The target was the bacterial imidazole glycerol phosphate synthase subunit HisH.

Target sequence: MSQLVVVDYGMGNVHSVLGGLRYLECEPELSADPNTVAGADALLLPGVGSFRKAMERLVETGLADALREAVTIRRRKILGICLGQQLMAEYGEEDGGHEGLGFISGKVTRLPAKRGVKVPHVGFNTVHFDPTSRLAAGLGQAVDVYFVHSYRLNVDTRPGLAALCDYDGDFVAAYEHENVFATQFHPEKSQTNGLRLLSNFLAQ

Starting minibinder: GKKKVYINEPGTLLVIAEKIGEKYEITFYQPHQEEPGGPLDLFYIVKEVGESKDDLEEFFKTHKLEYYNV

Predicted complex (target, then binder):
Amino acid sequence: MSQLVVVDYGMGNVHSVLGGLRYLECEPELSADPNTVAGADALLLPGVGSFRKAMERLVETGLADALREAVTIRRRKILGICLGQQLMAEYGEEDGGHEGLGFISGKVTRLPAKRGVKVPHVGFNTVHFDPTSRLAAGLGQAVDVYFVHSYRLNVDTRPGLAALCDYDGDFVAAYEHENVFATQFHPEKSQTNGLRLLSNFLAQ
Amino acid sequence: GKKKVYINEPGTLLVIAEKIGEKYEITFYQPHQEEPGGPLDLFYIVKEVGESKDDLEEFFKTHKLEYYNV
């Protein structure tokens, strides 16, 4: 079995992700070591919190370079969850902005705050997957999953498959292209649907 | 202003609200508790600014956030 590394950069509650993986009988390595991350067979990049602070941590600790080595050079699979999806973009504007990891083209911007539209987007909402999605294999077209976020990856023309969610306009709720997988939602908090999505990633 | 703490019934979302001038600063956390009844660790998610008390109260009602007296 390939070794899954969950990247620990000091931001977010990894306990829920580890719990979901253990339920699926996956025993990952939780690691903050750039050498372990760069050499991983598969990666899970979790997180919650500020885009800018997370990227500063990833750069400062050498994890950003390690992730690029594993994903771009060695072509190992990665799943980014919530902040982890956002960090894979080219740029995120939270807290003054920062360049991202660059695995997914596009920019992370704040959900529009309008009267009657609540930010952050909290709770279960419906994501619409392409029938050929590897991530959503065995799930229906409309999949209910758990969100908690104020920023999102914009809809744009790019290679791969984007699964969309409508929250006063569409945003990229999940993405998959080659070895890169990402969800804005928390599969570890999305009950049976989320566990299926995690299982599908692990099977890739 | 004074900080007021709210939590949803499942204990999966915790919010700290504070009035700053005419606006509300609202900080969202994922709580974690190793043992039932033990201390809560809070994992920061995001901070937002609310414009009015009515918007804040509507948000809390929508997400079933109840006052958490700590």

All structures and all gains or losses in binding were computed predictions, unchecked by experiment.

## Design 1: Q30D

With Q30D, the design was expected to be a far weaker binder than the start. Q30, on the binder's third strand, had rested against target N13, but the variant could not be placed reliably on the target. Aspartate is shorter and negatively charged, and may have been costly to bury there. The start remained the incumbent.

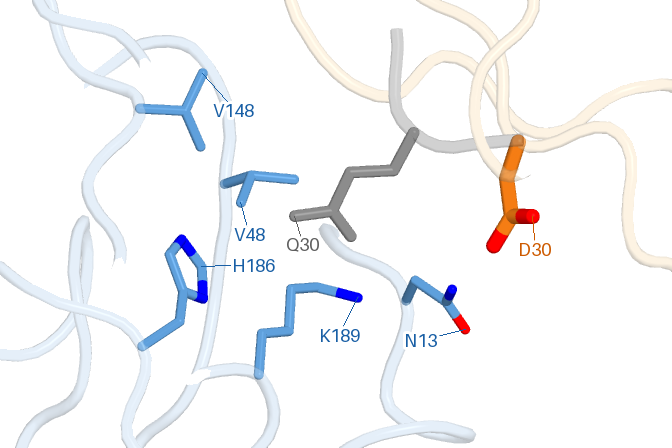
Q30D overlaid on the earlier pose, with the old side chain gray, the new one orange and target N13, V48, V148, H186 and K189 blue. Dashes in these pictures mark polar contacts in a single prediction; some don't hold up in repeat predictions, and the text doesn't count them.

## Design 2: L13I

L13I gave what was expected to be a weaker binder, and was dropped. L13, on the binder's second strand, had only grazed target V122 and V148, yet the replacement left the binding arrangement uncertain. Isoleucine branches closer to the backbone and may have fitted differently, but such light contacts explained little.

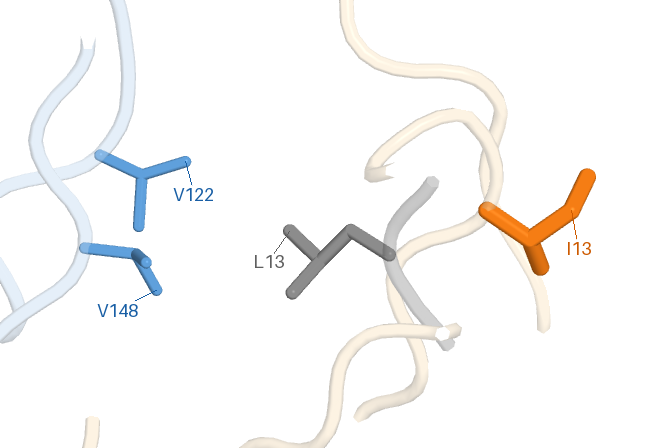
L13I beside target V122 and V148.

## Design 3: G11Q

The G11Q design was expected to be a much weaker binder than the incumbent, which stayed. The binder's loop glycine had no lasting contact with the target, and the variant yielded no dependable complex, so the contacts offered no explanation.

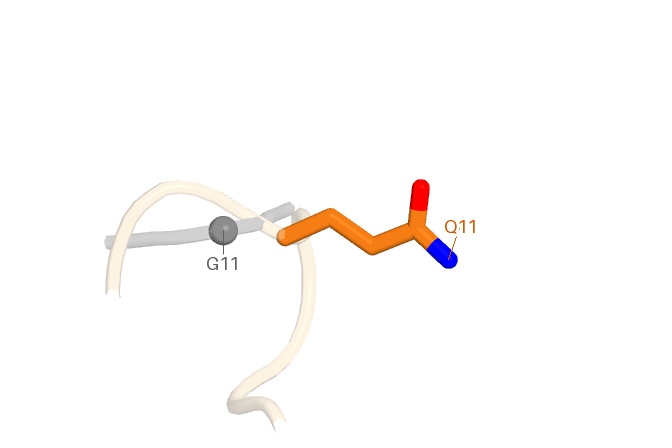
G11Q overlaid on the earlier pose, with no target residue near enough to draw.

## Design 4: G11Q/F28L/F43Y/H63A

Together, G11Q/F28L/F43Y/H63A were expected to make a stronger binder, and all four entered the new incumbent. Each position kept its role: binder Q11 made no lasting contact, L28 lay against target P120, Y43 against target G12 and N13, and A63 against target V122.

Elsewhere, binder Q30 gained a hydrogen bond to the backbone of target N13 and binder F59 reached target V122, while binder V46 left target P120. The smaller side chains at 28 and 63 may have let the surfaces settle differently, but no single replacement could be credited. Q11, damaging alone, was evidently tolerated in this company.

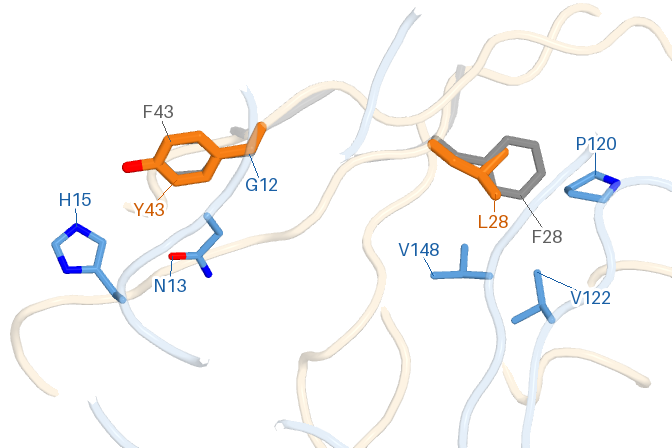
F43Y and F28L with target G12, N13, H15, P120, V122 and V148.

## Design 5: G50L

A stronger binder was expected from G50L, which was carried forward. The glycine, on the binder's fourth strand, had made no persistent contact, whereas leucine brushed target V119. That small hydrophobic contact may have helped, as may a steadier strand, since leucine suits sheets better than glycine does.

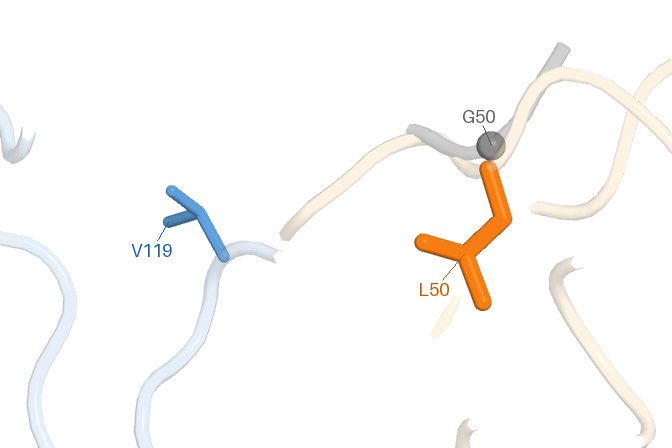
G50L next to target V119.

## Design 6: N8Y

The design carrying N8Y was expected to be a weaker binder and was set aside. On the binder's first strand, N8 had just reached target Y146, and tyrosine sat more fully against it. However, binder T12 shifted from target K189 to Y146, and binder H32 lost target N13. The added aromatic contact apparently did not repay the cost of accommodating the ring.

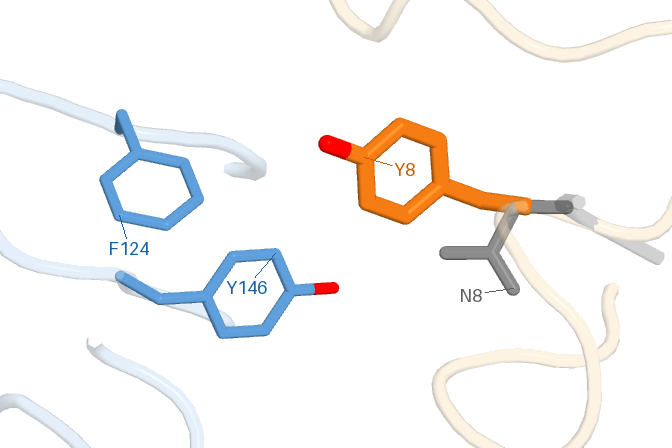
N8Y with target F124 and Y146.

## Design 7: Q30Y

Q30Y was expected to yield a weaker binder, so the incumbent stood. Glutamine had contacted target N13 and V48 and hydrogen-bonded to the N13 backbone. Tyrosine kept V48, extended to target V148, H186 and K189, and hydrogen-bonded to H186 instead.

The binder also lost the backbone hydrogen bond from its P31 to target N13, along with the contacts of its H32 with N13 and its T12 with target K189. The larger ring seemed to trade a hold on the N13 loop for less useful contacts.

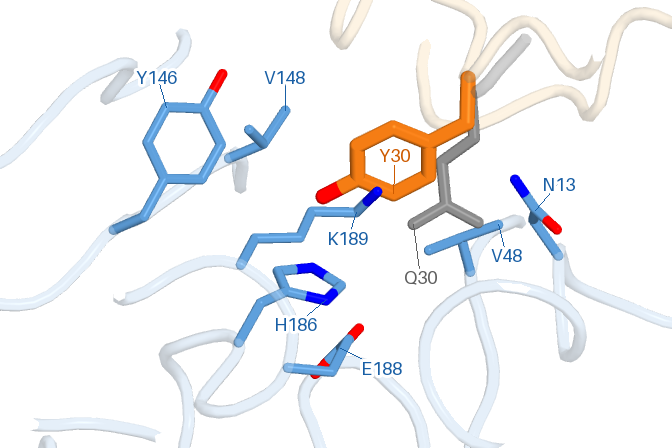
Q30Y among target N13, V48, V148, H186 and K189.

## Design 8: N8F

With N8F, a far weaker binder was expected, and asparagine stayed. Phenylalanine, like N8, only skimmed target Y146. As with tyrosine, binder T12 met Y146 and binder H32 parted from target N13. Both results suggested that a bulky ring suited this position poorly, and phenylalanine's lighter contact may partly account for its larger penalty.

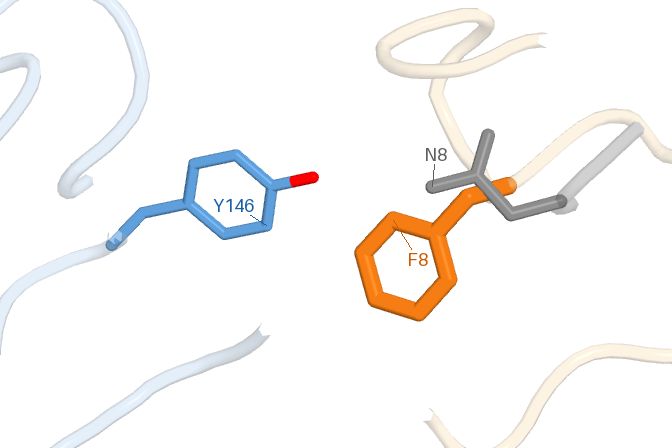
N8F beside target Y146.

## Design 9: P31Y

The P31Y design was expected to be a stronger binder and became the incumbent. Binder position 31 kept its backbone hydrogen bond to target N13, and the gains appeared elsewhere. Binder Q11 now lay against target Y146 and made a backbone hydrogen bond to target K189, while binder T12 exchanged packing against K189 for a hydrogen bond.

Proline restricts the backbone and lacks an amide hydrogen, so its removal may have relaxed the third strand and its neighbors. Binder H32 again lost target N13, making that loss alone an unlikely cause of the earlier setbacks.

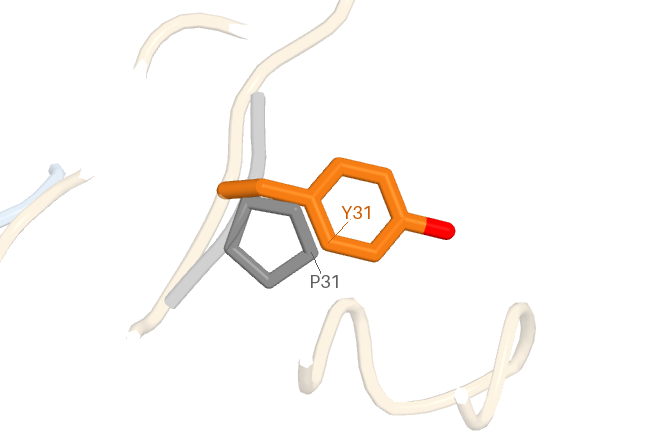
P31Y, with no target residue close enough to be shown.

## Design 10: T12Y/L13W/Q30V/D55L

Combining T12Y/L13W/Q30V/D55L was expected to produce a much weaker binder, and none was kept. In the incumbent, T12 had hydrogen-bonded to target K189 and Q30 to the backbone of target N13. Binder L13 had lightly touched target V122, Y146 and V148, and binder D55 had met target V117.

No reliable complex emerged for the variant. Valine cannot make glutamine's side-chain hydrogen bond, and two large rings may have crowded the second strand, but the effects could not be separated.

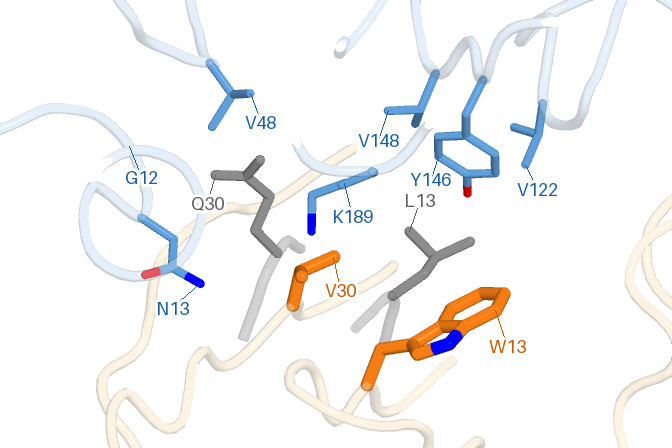
Q30V and L13W overlaid on the earlier pose, with target G12, N13, V48, V122, Y146, V148 and K189.

## Design 11: Y43F

After Y43F, the design was expected to be about as strong a binder as the incumbent, which retained tyrosine. Either ring, on the binder's fourth strand, covered target G12 and N13. The hydroxyl thus appeared dispensable, suggesting that F43Y had contributed little to design 4.

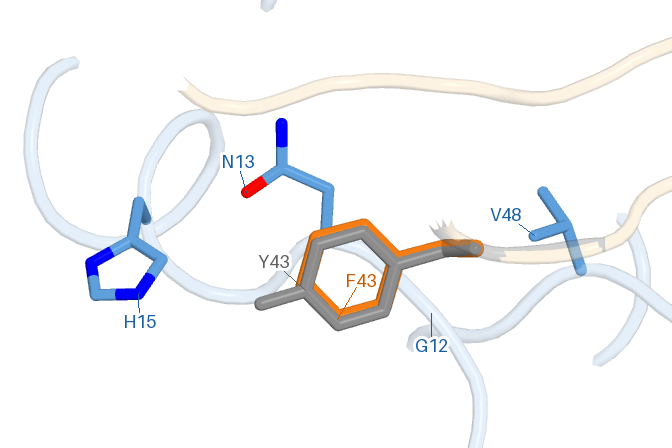
Y43F with target G12, N13, H15 and V48.

## Design 12: D55E

D55E left the expected binding essentially unchanged and was not adopted. Aspartate, on the binder's helix, had touched target V117, while the longer glutamate kept the charge but found no regular partner. This contact between an acidic side chain and a nonpolar one was probably worth little.

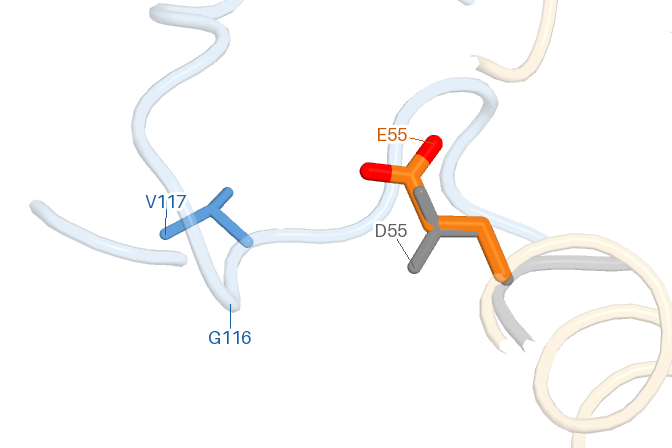
D55E near target G116 and V117.

## Design 13: F59S

A weaker binder was expected from F59S, so phenylalanine remained. From the binder's helix, its ring had spanned target P120 and V122, whereas serine merely grazed target K118. A small polar side chain presumably could not cover that hydrophobic patch.

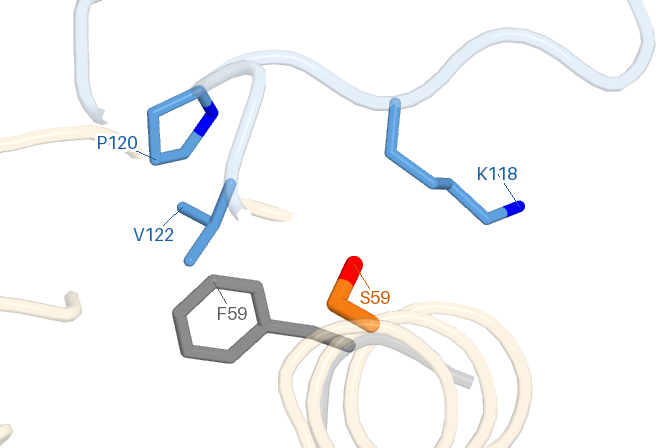
F59S with target K118, P120 and V122.

## Design 14: A63L

The A63L design was expected to be a weaker binder and did not displace the incumbent. Both side chains, on the binder's helix, lay against target V122, so the contacts did not explain the difference. Leucine may have added bulk where alanine already fitted.

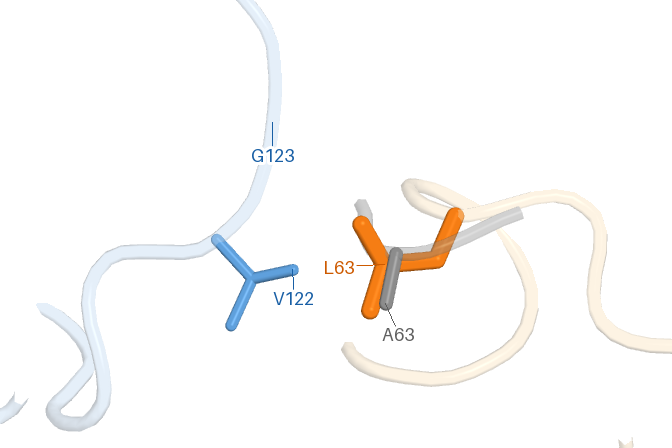
A63L beside target V122 and G123.

## Design 15: Y43A

Y43A was expected to make a far weaker binder, and tyrosine was kept. Its ring had lain over target G12 and N13, and without it the binder had no well-defined position. Glycine leaves the backbone exposed for a flat ring to cover, which would explain why phenylalanine served here and alanine did not.

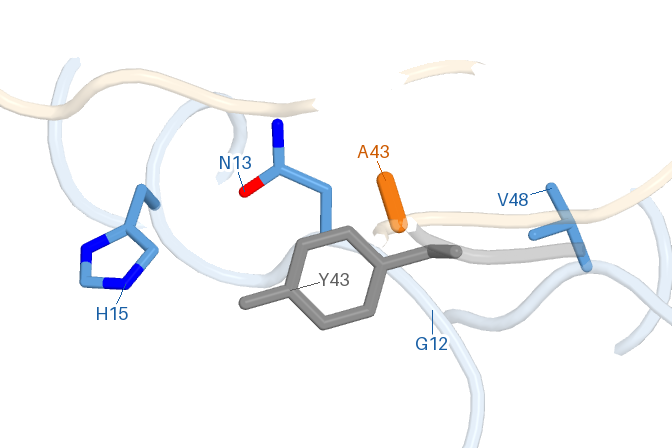
Y43A overlaid on the earlier pose, with target G12, N13, H15 and V48.

## The final incumbent

Design 9 was the best overall and was expected to be a far stronger binder than the start. It carried G11Q/F28L/P31Y/F43Y/G50L/H63A.

Final sequence: GKKKVYINEPQTLLVIAEKIGEKYEITLYQYHQEEPGGPLDLYYIVKEVLESKDDLEEFFKTAKLEYYNV

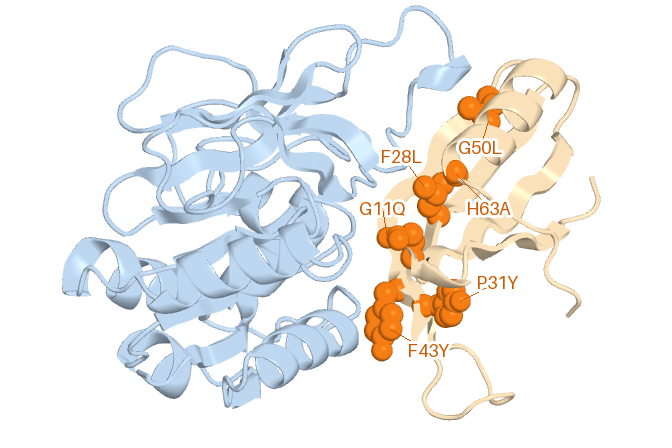
The final complex, with the target pale blue, the binder pale orange and side chains that differ from the start as orange spheres.

## What the predictions favored

At the target's G12 and N13 loop, the predictions favored an aromatic ring at binder position 43 and a hydrogen-bonding glutamine at 30, with tyrosine over proline at 31. The target's hydrophobic P120 and V122 patch was best served by phenylalanine at binder 59, alongside I26, L28 and a small A63. Leucine was preferred to glycine at binder 50, near target V119.

Binder Q11 and T12 hydrogen-bonded to target K189, although Q11 was tolerated only alongside other replacements. Binder I45 against target V48 and V148, and the salt bridge from binder E48 to target R110, persisted but were never varied.

On the binder, the predictions argued against aspartate or tyrosine at 30, aromatic rings at 8, isoleucine at 13, leucine at 63, and stripping the ring from 43 or 59.